# Fitting a Nanobody to a Mixed Surface on RsfS

A surface that mixes oily and charged groups sets a binder two tasks: covering the nonpolar patches closely, and compensating any polar group that it shields from water. The site considered here, on ribosomal silencing factor RsfS from Eubacteriales, poses both, with aromatic and aliphatic side chains lying among acidic and basic ones.

Target sequence: MSENKYLRTIVKALDDKKGNDIRVIRISEISSMCDYLVIADGSNRNQVQAMCNNVEHAMREAGAEMKNREGYANGGWILLDYYDIIIHVFSEKERSFYDLDNIWRDGELLRLGEY

Starting nanobody: EVQLVESGGGLVQAGDSLRLSCTASGRTFGIIAMAWFRQAPGKEREFVSVIIWASGRTDYADSVRGRFSISADSAKNTVYLQMNSLKPEDTAVYYCAVNTDPRRLGPDPEGNYDHWGQGTQVTVSS

In silico complex, binder last:
């Protein structure tokens, strides 16, 4: 069954804006800070902003309240905080540079259909 | 909880070198970056240098660029700050800091660090 009902909404919204390599990592067993990280990249800063705008729109229509947003004006790394789900959207260069995927590798990478 | 312990501070003469160490212990999972800040008496804490844990990329405040070098030994969870050509204005308490919080953007001189050490005093006399 699905992990969190909003994960599919987030992933679809990122994918609709052609987001790259969208990963959902469950970290609830290794961190108390949140339950999930969603990590994706866009080819440029404008696309990153568009991806985040679409997530915000889709989440609002699904009834989810956003807690916080950081980095939007720059667009190289945007964070959207939805309480149990933290979304990190990077430009392609910045994703490989910070490598959050590897930092959180002990979490459970969820496959398409597991949510 | 992660704990940070700085060492290597001391009293030196202008032009001398000094090497600071900061070791992270306890719960060290999820380290994004480790950084050095400093605070001189009566001044606000200021960014000195940062190293990105995964990539090894470094950055420096303009006031220390070319004189200070940050490096890491990930096997020991330790970051080093090599300080060369020290000046009296480098006198400060030097603090180690880490970014481990996935709810915040990564390293930012303005304070996206969630754990801090107790500091080590560096005094540079003329």
């Amino acid at each position: 069954m699905s992990e969190n009902k909003y994960l599919r909404t987030i992933v679809k919204a990122l994918d609709d804006k052609k987001g790259n390599d969208i990963r959902v990592i469950r970290i609830s067993e290794i961190s108390s800070m949140c339950d999930y990280l969603v990590i994706a990249d866009g080819s440029n800063r404008n696309q990153v902003q568009a991806m985040c705008n679409n997530v915000e729109h889709a989440m609002r229509e699904a009834g989810a309240e956003m807690k916080n947003r950081e980095g939007y004006a720059n667009g190289g790394w945007i964070l959207l905080d939805y309480y149990d789900i933290i979304i990190h959207v990077f430009s392609e260069k910045e994703r490989s540079f910070y490598d959050l995927d590897n930092i959180w590798r002990d979490g459970e990478l969820l496959r398409l259909g597991e949510y | 909880e992660v704990q940070l312990v700085e060492s290597g501070g001391g009293l030196v003469q202008a032009g001398d070198s000094l090497r600071l160490s900061c070791t992270a212990s306890g719960r060290t999972f999820g380290i994004i970056a480790m950084a050095w800040f400093r605070q001189a008496p009566g001044k606000e804490r200021e960014f000195v240098s940062v190293i990105i844990w995964a990539s090894g990329r470094t950055d420096y405040a303009d006031s220390v660029r070319g004189r200070f070098s940050i490096s890491a030994d990930s096997a020991k969870n330790t970051v080093y700050l090599q300080m060369n050509s020290l000046k009296p204005e480098d006198t400060a308490v030097y603090y180690c800091a880490v970014n481990t919080d996935p709810r915040r953007l990564g390293p930012d001189p303005e304070g996206n660090y969630d754990h801090w050490g107790q500091g080590t005093q560096v005094t540079v006399s003329s």

Numbering runs sequentially along each chain, without an antibody scheme. All structures and binding changes described here are computational predictions, not experimental observations. Each trial mutates the incumbent, the best binder so far, and is judged against it.

## 1. T100V

Thr100, in the binder's CDR3 loop, has no steady contact with the target. The binder bearing T100V is predicted to perform like the incumbent, and the mutation is not kept. Valine grazes the target's Met33 and Trp104, while the binder's Arg103 stops packing against Met33. Exchanging a hydroxyl for a methyl apparently brings no net benefit.

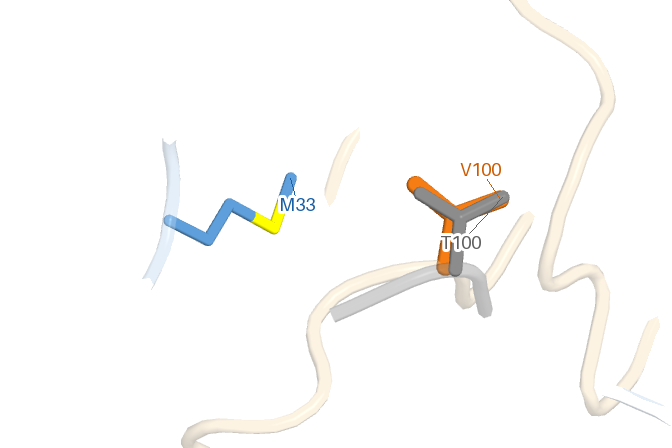
T100V beside the target's Met33, with the old side chain gray, the new one orange and target residues blue. Only one of the repeated predictions is pictured each time, with dashes for its possible hydrogen bonds; a bond that most other predictions lack is treated as absent in the text.

## 2. F29I

Phe29, in CDR1, likewise lacks a steady target contact. F29I boosts predicted binding and gives a new incumbent. Isoleucine packs against the target's Ile30, although the binder's Arg103 loses its packing on the target's Met33. The smaller, branched side chain probably fits this aliphatic neighbor better than a flat ring does.

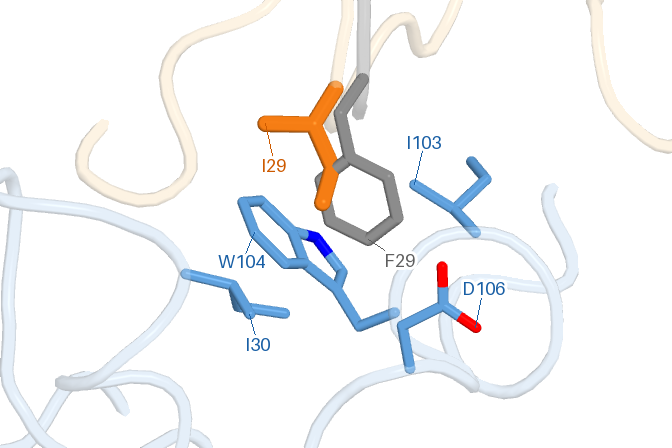
F29I with the target's Ile30, Ile103, Trp104 and Asp106.

## 3. R27Q/P107V

The binder's Arg27 hydrogen-bonds to the target's Ser32, and its Pro107 rests against the target's Tyr98. R27Q/P107V counts as a heavy loss for predicted binding and is discarded. No reliable bound arrangement emerges. Removing a long hydrogen-bond donor or a loop-stiffening proline could be responsible, but their effects cannot be separated.

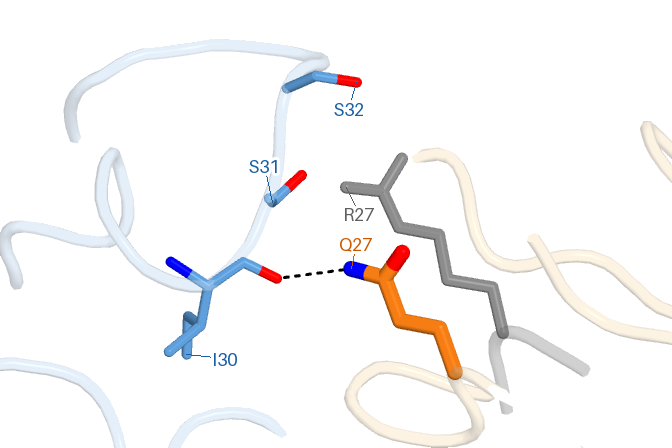
R27Q with the target's Ile30, Ser31 and Ser32.

## 4. T100N

In the incumbent, Thr100 only brushes the target's Met33 and Trp104. The binder bearing T100N is predicted to outperform the incumbent and replaces it. Asparagine itself makes no steady target contact. Elsewhere, the binder's Arg27 gains packing on the target's Met33, and its Arg104 loses packing on the target's Glu70. These shifts do not clearly explain the gain; the amide may influence CDR3's shape in a way that threonine and valine do not.

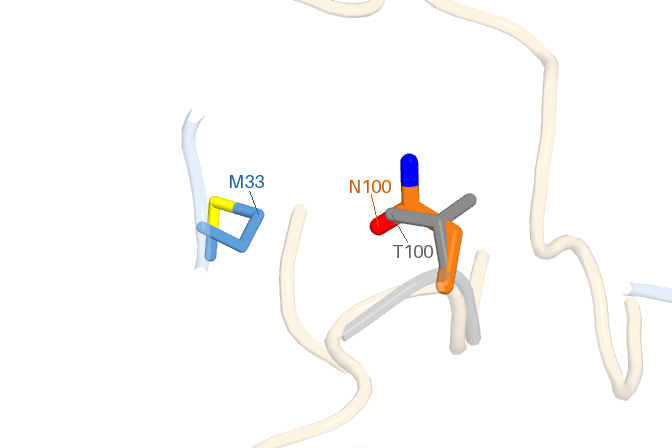
T100N beside the target's Met33.

## 5. P102T

The binder's Pro102 packs against the target's Met33 and Trp104, and its backbone hydrogen-bonds to the target's His88. P102T sharply reduces predicted binding and is dropped. Threonine preserves these interactions, adding contact with the target's Leu37 and a further hydrogen bond to His88, so the contacts do not account for the loss. Proline's ring restricts backbone rotation and may hold the loop in a shape ready to bind.

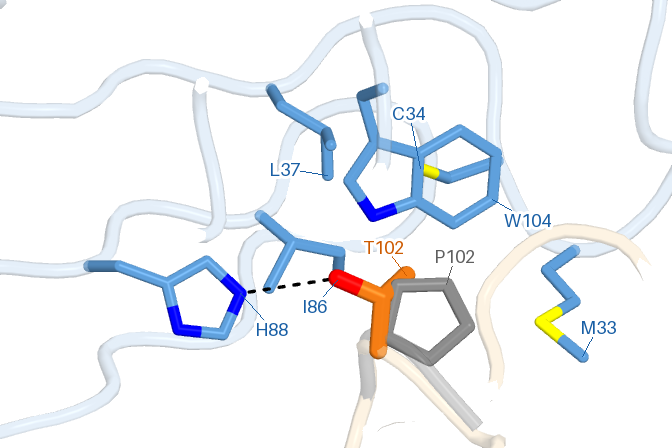
P102T among the target's Met33, Leu37, His88 and Trp104.

## 6. R103M

The binder's Arg103 engages the target through a salt bridge to Asp81, hydrogen bonds to the backbone of Met33 and Tyr83, and packing on Tyr83 and Ile86, despite the like charge of nearby Lys67. R103M ranks as a loss for predicted binding and is not retained. The nanobody docks differently, with methionine against the target's Met33, Cys34 and Trp104. Methionine offers length but neither charge nor side-chain hydrogen-bond donors, suggesting that arginine's guanidinium group helps fix the orientation.

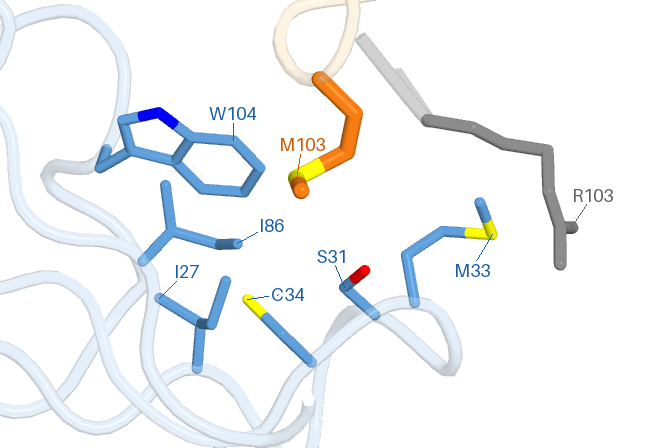
R103M near the target's Met33, Cys34 and Trp104, with the old binder superimposed on the new pose.

## 7. L105E

The binder's Leu105 lies against the target's Glu70, Trp77 and Leu79, with a backbone hydrogen bond to Glu70. The binder bearing L105E is predicted to fall far below the incumbent, which stands. The backbone bond and the packing on Glu70 and Trp77 survive, but the Leu79 contact disappears and the new carboxylate sits close to that of Glu70. Charge repulsion and poorer hydrophobic cover probably compound each other.

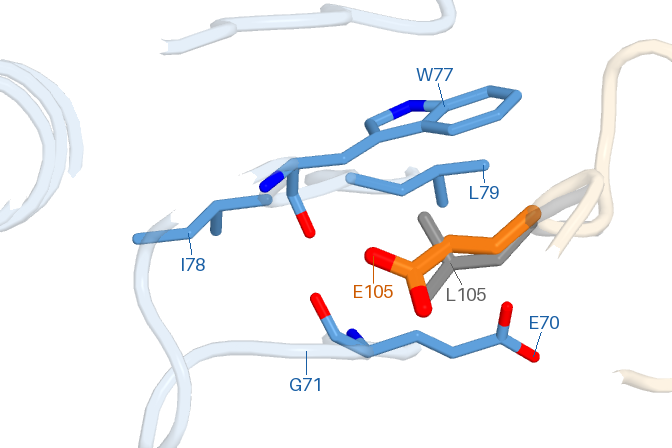
L105E with the target's Glu70, Trp77 and Leu79.

## 8. R104Y

The binder's Arg104 forms a salt bridge with the target's Glu70. R104Y weakens predicted binding and is set aside. Tyrosine makes only glancing contact with the target's Glu70, Leu79 and His88. The binder's Pro102 gains packing on the target's Leu37, but its Arg103 loses the salt bridge to the target's Asp81 and both the hydrogen bond and packing with Tyr83. The cost thus appears to spread from one lost ion pair to its neighbor.

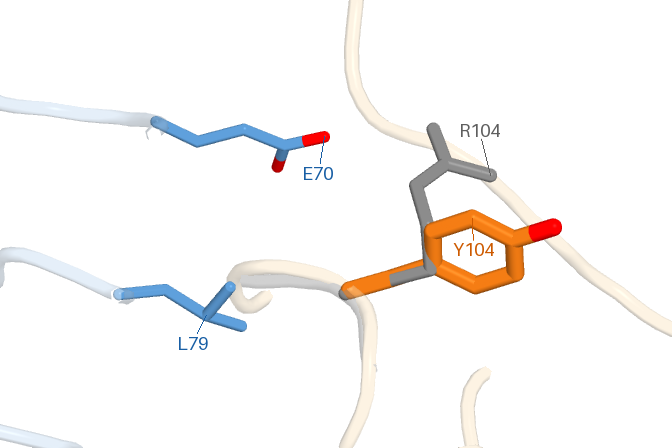
R104Y beside the target's Glu70 and Leu79.

## 9. D101Q/P102K

The binder's Asp101 packs on the target's Met33, while its Pro102 touches the target's Met33 and Trp104 and bonds through its backbone to His88. D101Q/P102K amounts to a setback for predicted binding and is not kept. The pose changes, and neither new residue holds a steady target contact. Losing proline's rigidity would fit the P102T result, although the glutamine may also contribute.

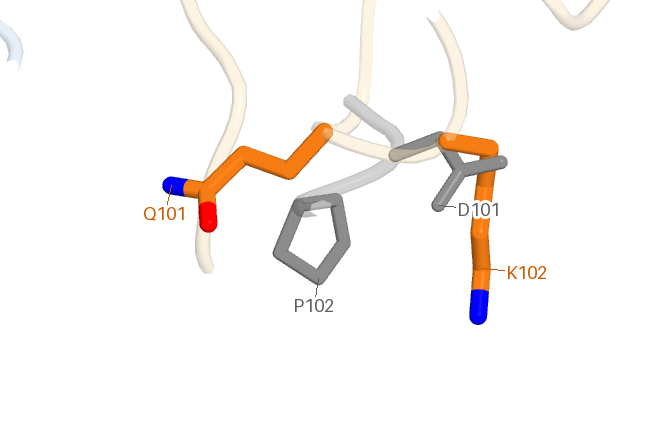
D101Q/P102K, with the old binder superimposed on the new pose and no target residue near enough to draw.

## 10. I29T/P107R

The binder's Ile29 now packs against the target's Ile30 and Trp104, and its Pro107 lightly touches the target's Tyr98. The binder bearing I29T/P107R is predicted to underperform the incumbent and is discarded. Threonine keeps the Trp104 contact but loses Ile30. Arginine hydrogen-bonds to the target's Asn74 and packs on Asn74, Trp77 and Tyr98. These additions may fail to repay lost aliphatic packing or loop rigidity, but neither mutation can be blamed alone.

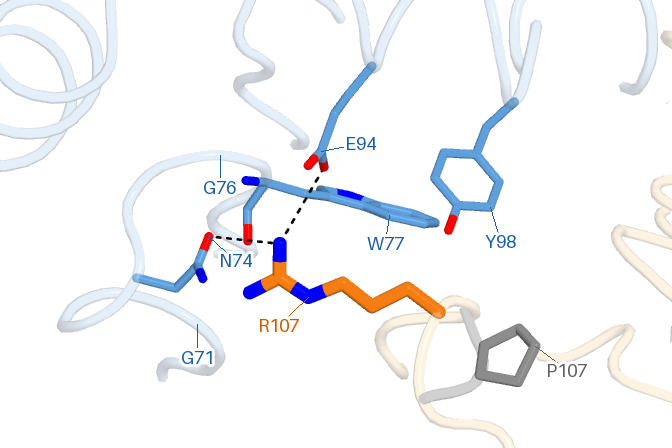
P107R with the target's Asn74, Trp77 and Tyr98.

## 11. R103G

The binder's Arg103 pairs with the target's Asp81, bonds to the backbone of Met33 and Tyr83, and packs on Tyr83 and Ile86. R103G greatly lowers predicted binding, leaving the incumbent in place. The nanobody adopts another pose, in which glycine merely skims the target's Met33 and Trp104. The penalty exceeds that of methionine, plausibly because glycine gives up side-chain packing as well as the polar network, and loosens the backbone.

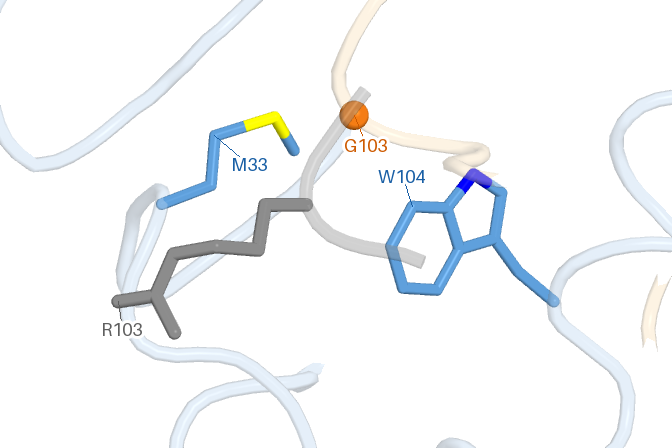
R103G near the target's Met33 and Trp104, with the old binder superimposed on the new pose.

## 12. I29F/L105Y

The binder's Ile29 contacts the target's Ile30 and Trp104, while its Leu105 covers the target's Glu70, Trp77 and Leu79 and bonds to Glu70 through its backbone. I29F/L105Y registers as a severe loss for predicted binding and is dropped. The complex cannot be modelled with confidence. Restoring phenylalanine undoes an earlier gain, and tyrosine may be too bulky for leucine's place, though its share of the loss is unknown.

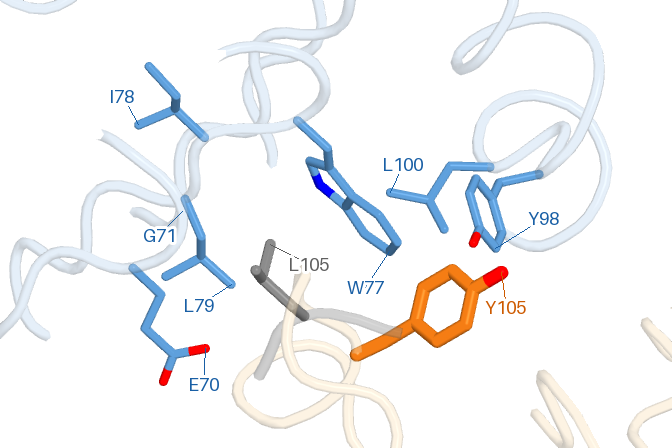
L105Y among the target's Glu70, Trp77, Leu79 and Tyr98.

## 13. D101H/R104L

The binder's Asp101 rests on the target's Met33, and its Arg104 pairs with the target's Glu70. The binder bearing D101H/R104L is predicted to trail the incumbent badly and is not retained. Its placement on the target is uncertain. Leucine, like tyrosine, cannot form the salt bridge, but the histidine could be just as damaging.

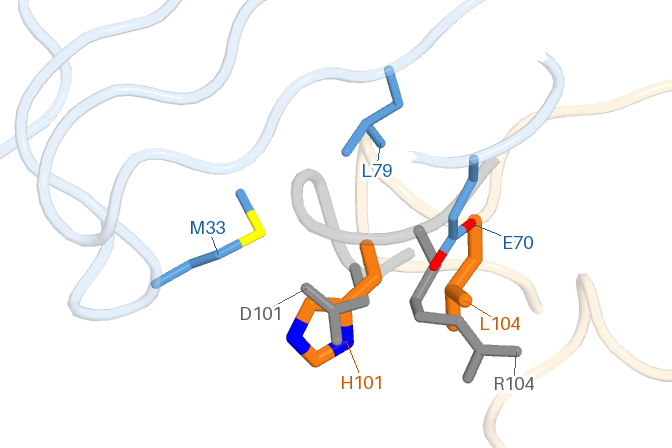
D101H/R104L with the target's Met33, Glu70 and Leu79.

## 14. G30M

The binder's Gly30 makes slight contact with the target's Ile103 and Trp104. G30M cuts predicted binding steeply and is discarded. No dependable pose is found. Although methionine suits such nonpolar neighbors chemically, there may be no room for it, or CDR1 may need a backbone conformation that glycine adopts more readily.

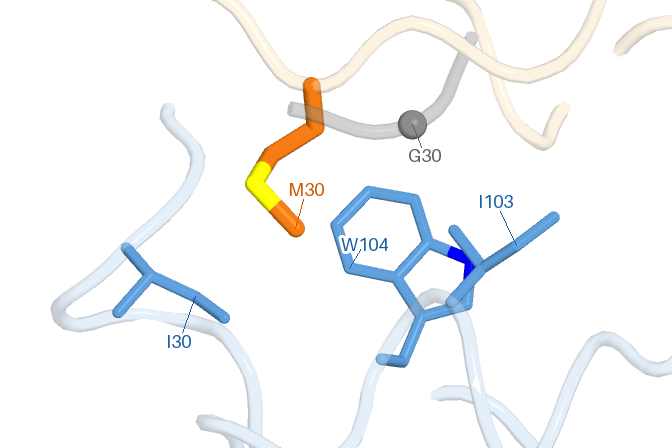
G30M with the target's Ile30, Ile103 and Trp104.

## 15. S55T/R57E

Ser55 and Arg57, in the binder's CDR2, both pack against the target's Phe97. S55T/R57E counts as a gain for predicted binding and becomes the incumbent. Both new residues keep that packing, threonine adds a hydrogen bond to the Phe97 backbone, and the binder's Ala54 gains contact with the target's Asp99. Threonine's branching may orient its hydroxyl more firmly, but the charge reversal at position 57 could also be responsible for the improvement.

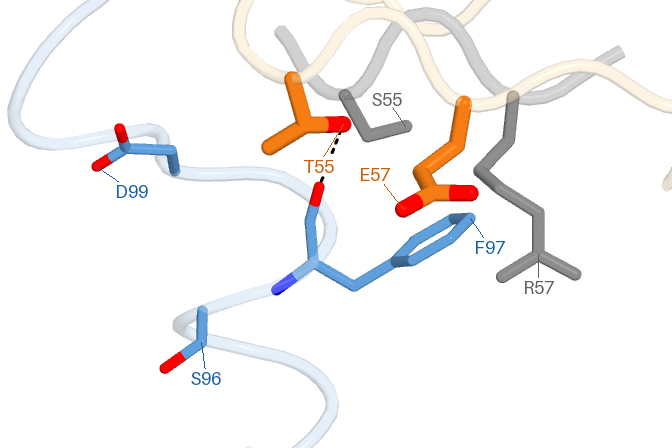
S55T/R57E with the target's Ser96, Phe97 and Asp99.

## 16. G106M

The binder's Gly106 just reaches the target's Trp77. The binder bearing G106M is predicted to underperform the incumbent, so glycine stays. Methionine makes a backbone hydrogen bond to the target's Tyr98 but no steady packing contact. The new bond does not explain the decline; a side chain here may strain the turn of CDR3.

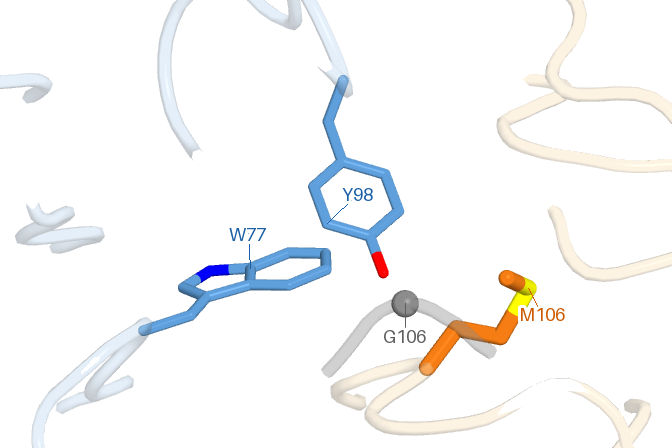
G106M beside the target's Trp77 and Tyr98.

## What RsfS asks of a binder

The best design carries F29I/S55T/R57E/T100N. Its interface is modelled with confidence, and it is predicted to bind far better than the starting nanobody.

Final nanobody: EVQLVESGGGLVQAGDSLRLSCTASGRTIGIIAMAWFRQAPGKEREFVSVIIWATGETDYADSVRGRFSISADSAKNTVYLQMNSLKPEDTAVYYCAVNNDPRRLGPDPEGNYDHWGQGTQVTVSS

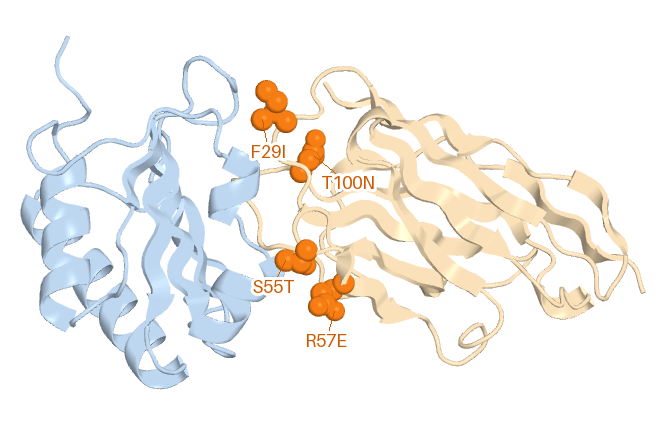
The final complex, with the target pale blue, the binder pale orange and side chains that differ from the start shown as orange spheres.

The predictions favor a CDR3 that combines a defined shape with matched chemistry. The binder's Pro102 sits against the target's Met33 and Trp104, and its Arg103 supplies a cation and hydrogen-bond donors for the target's Asp81 and neighboring backbone. Position 105 favors an aliphatic leucine over the target's Trp77 and Leu79. Arginine is preferred at 104, although its salt bridge to the target's Glu70 is not an established contact in the final model, and asparagine is preferred at 100 without steadily touching the target.

In CDR1, the predictions favor isoleucine at 29, against the target's Ile30 and Trp104. In CDR2, they favor Thr55 and Glu57 as a pair at the target's Phe97. The binder's Ile32, Ile52 and Ala54, never varied, add nonpolar cover around the target's Trp77, Phe97, Tyr98, Leu100 and Ile103.

The predictions disfavor an acid at binder position 105 beside the target's Glu70, uncharged replacements for Arg103 or Arg104, loss of Pro102, and bulky side chains in place of Gly30 or Gly106. On this surface, extra contacts appear to be a poor trade for changes to the prolines and glycines that shape the loops.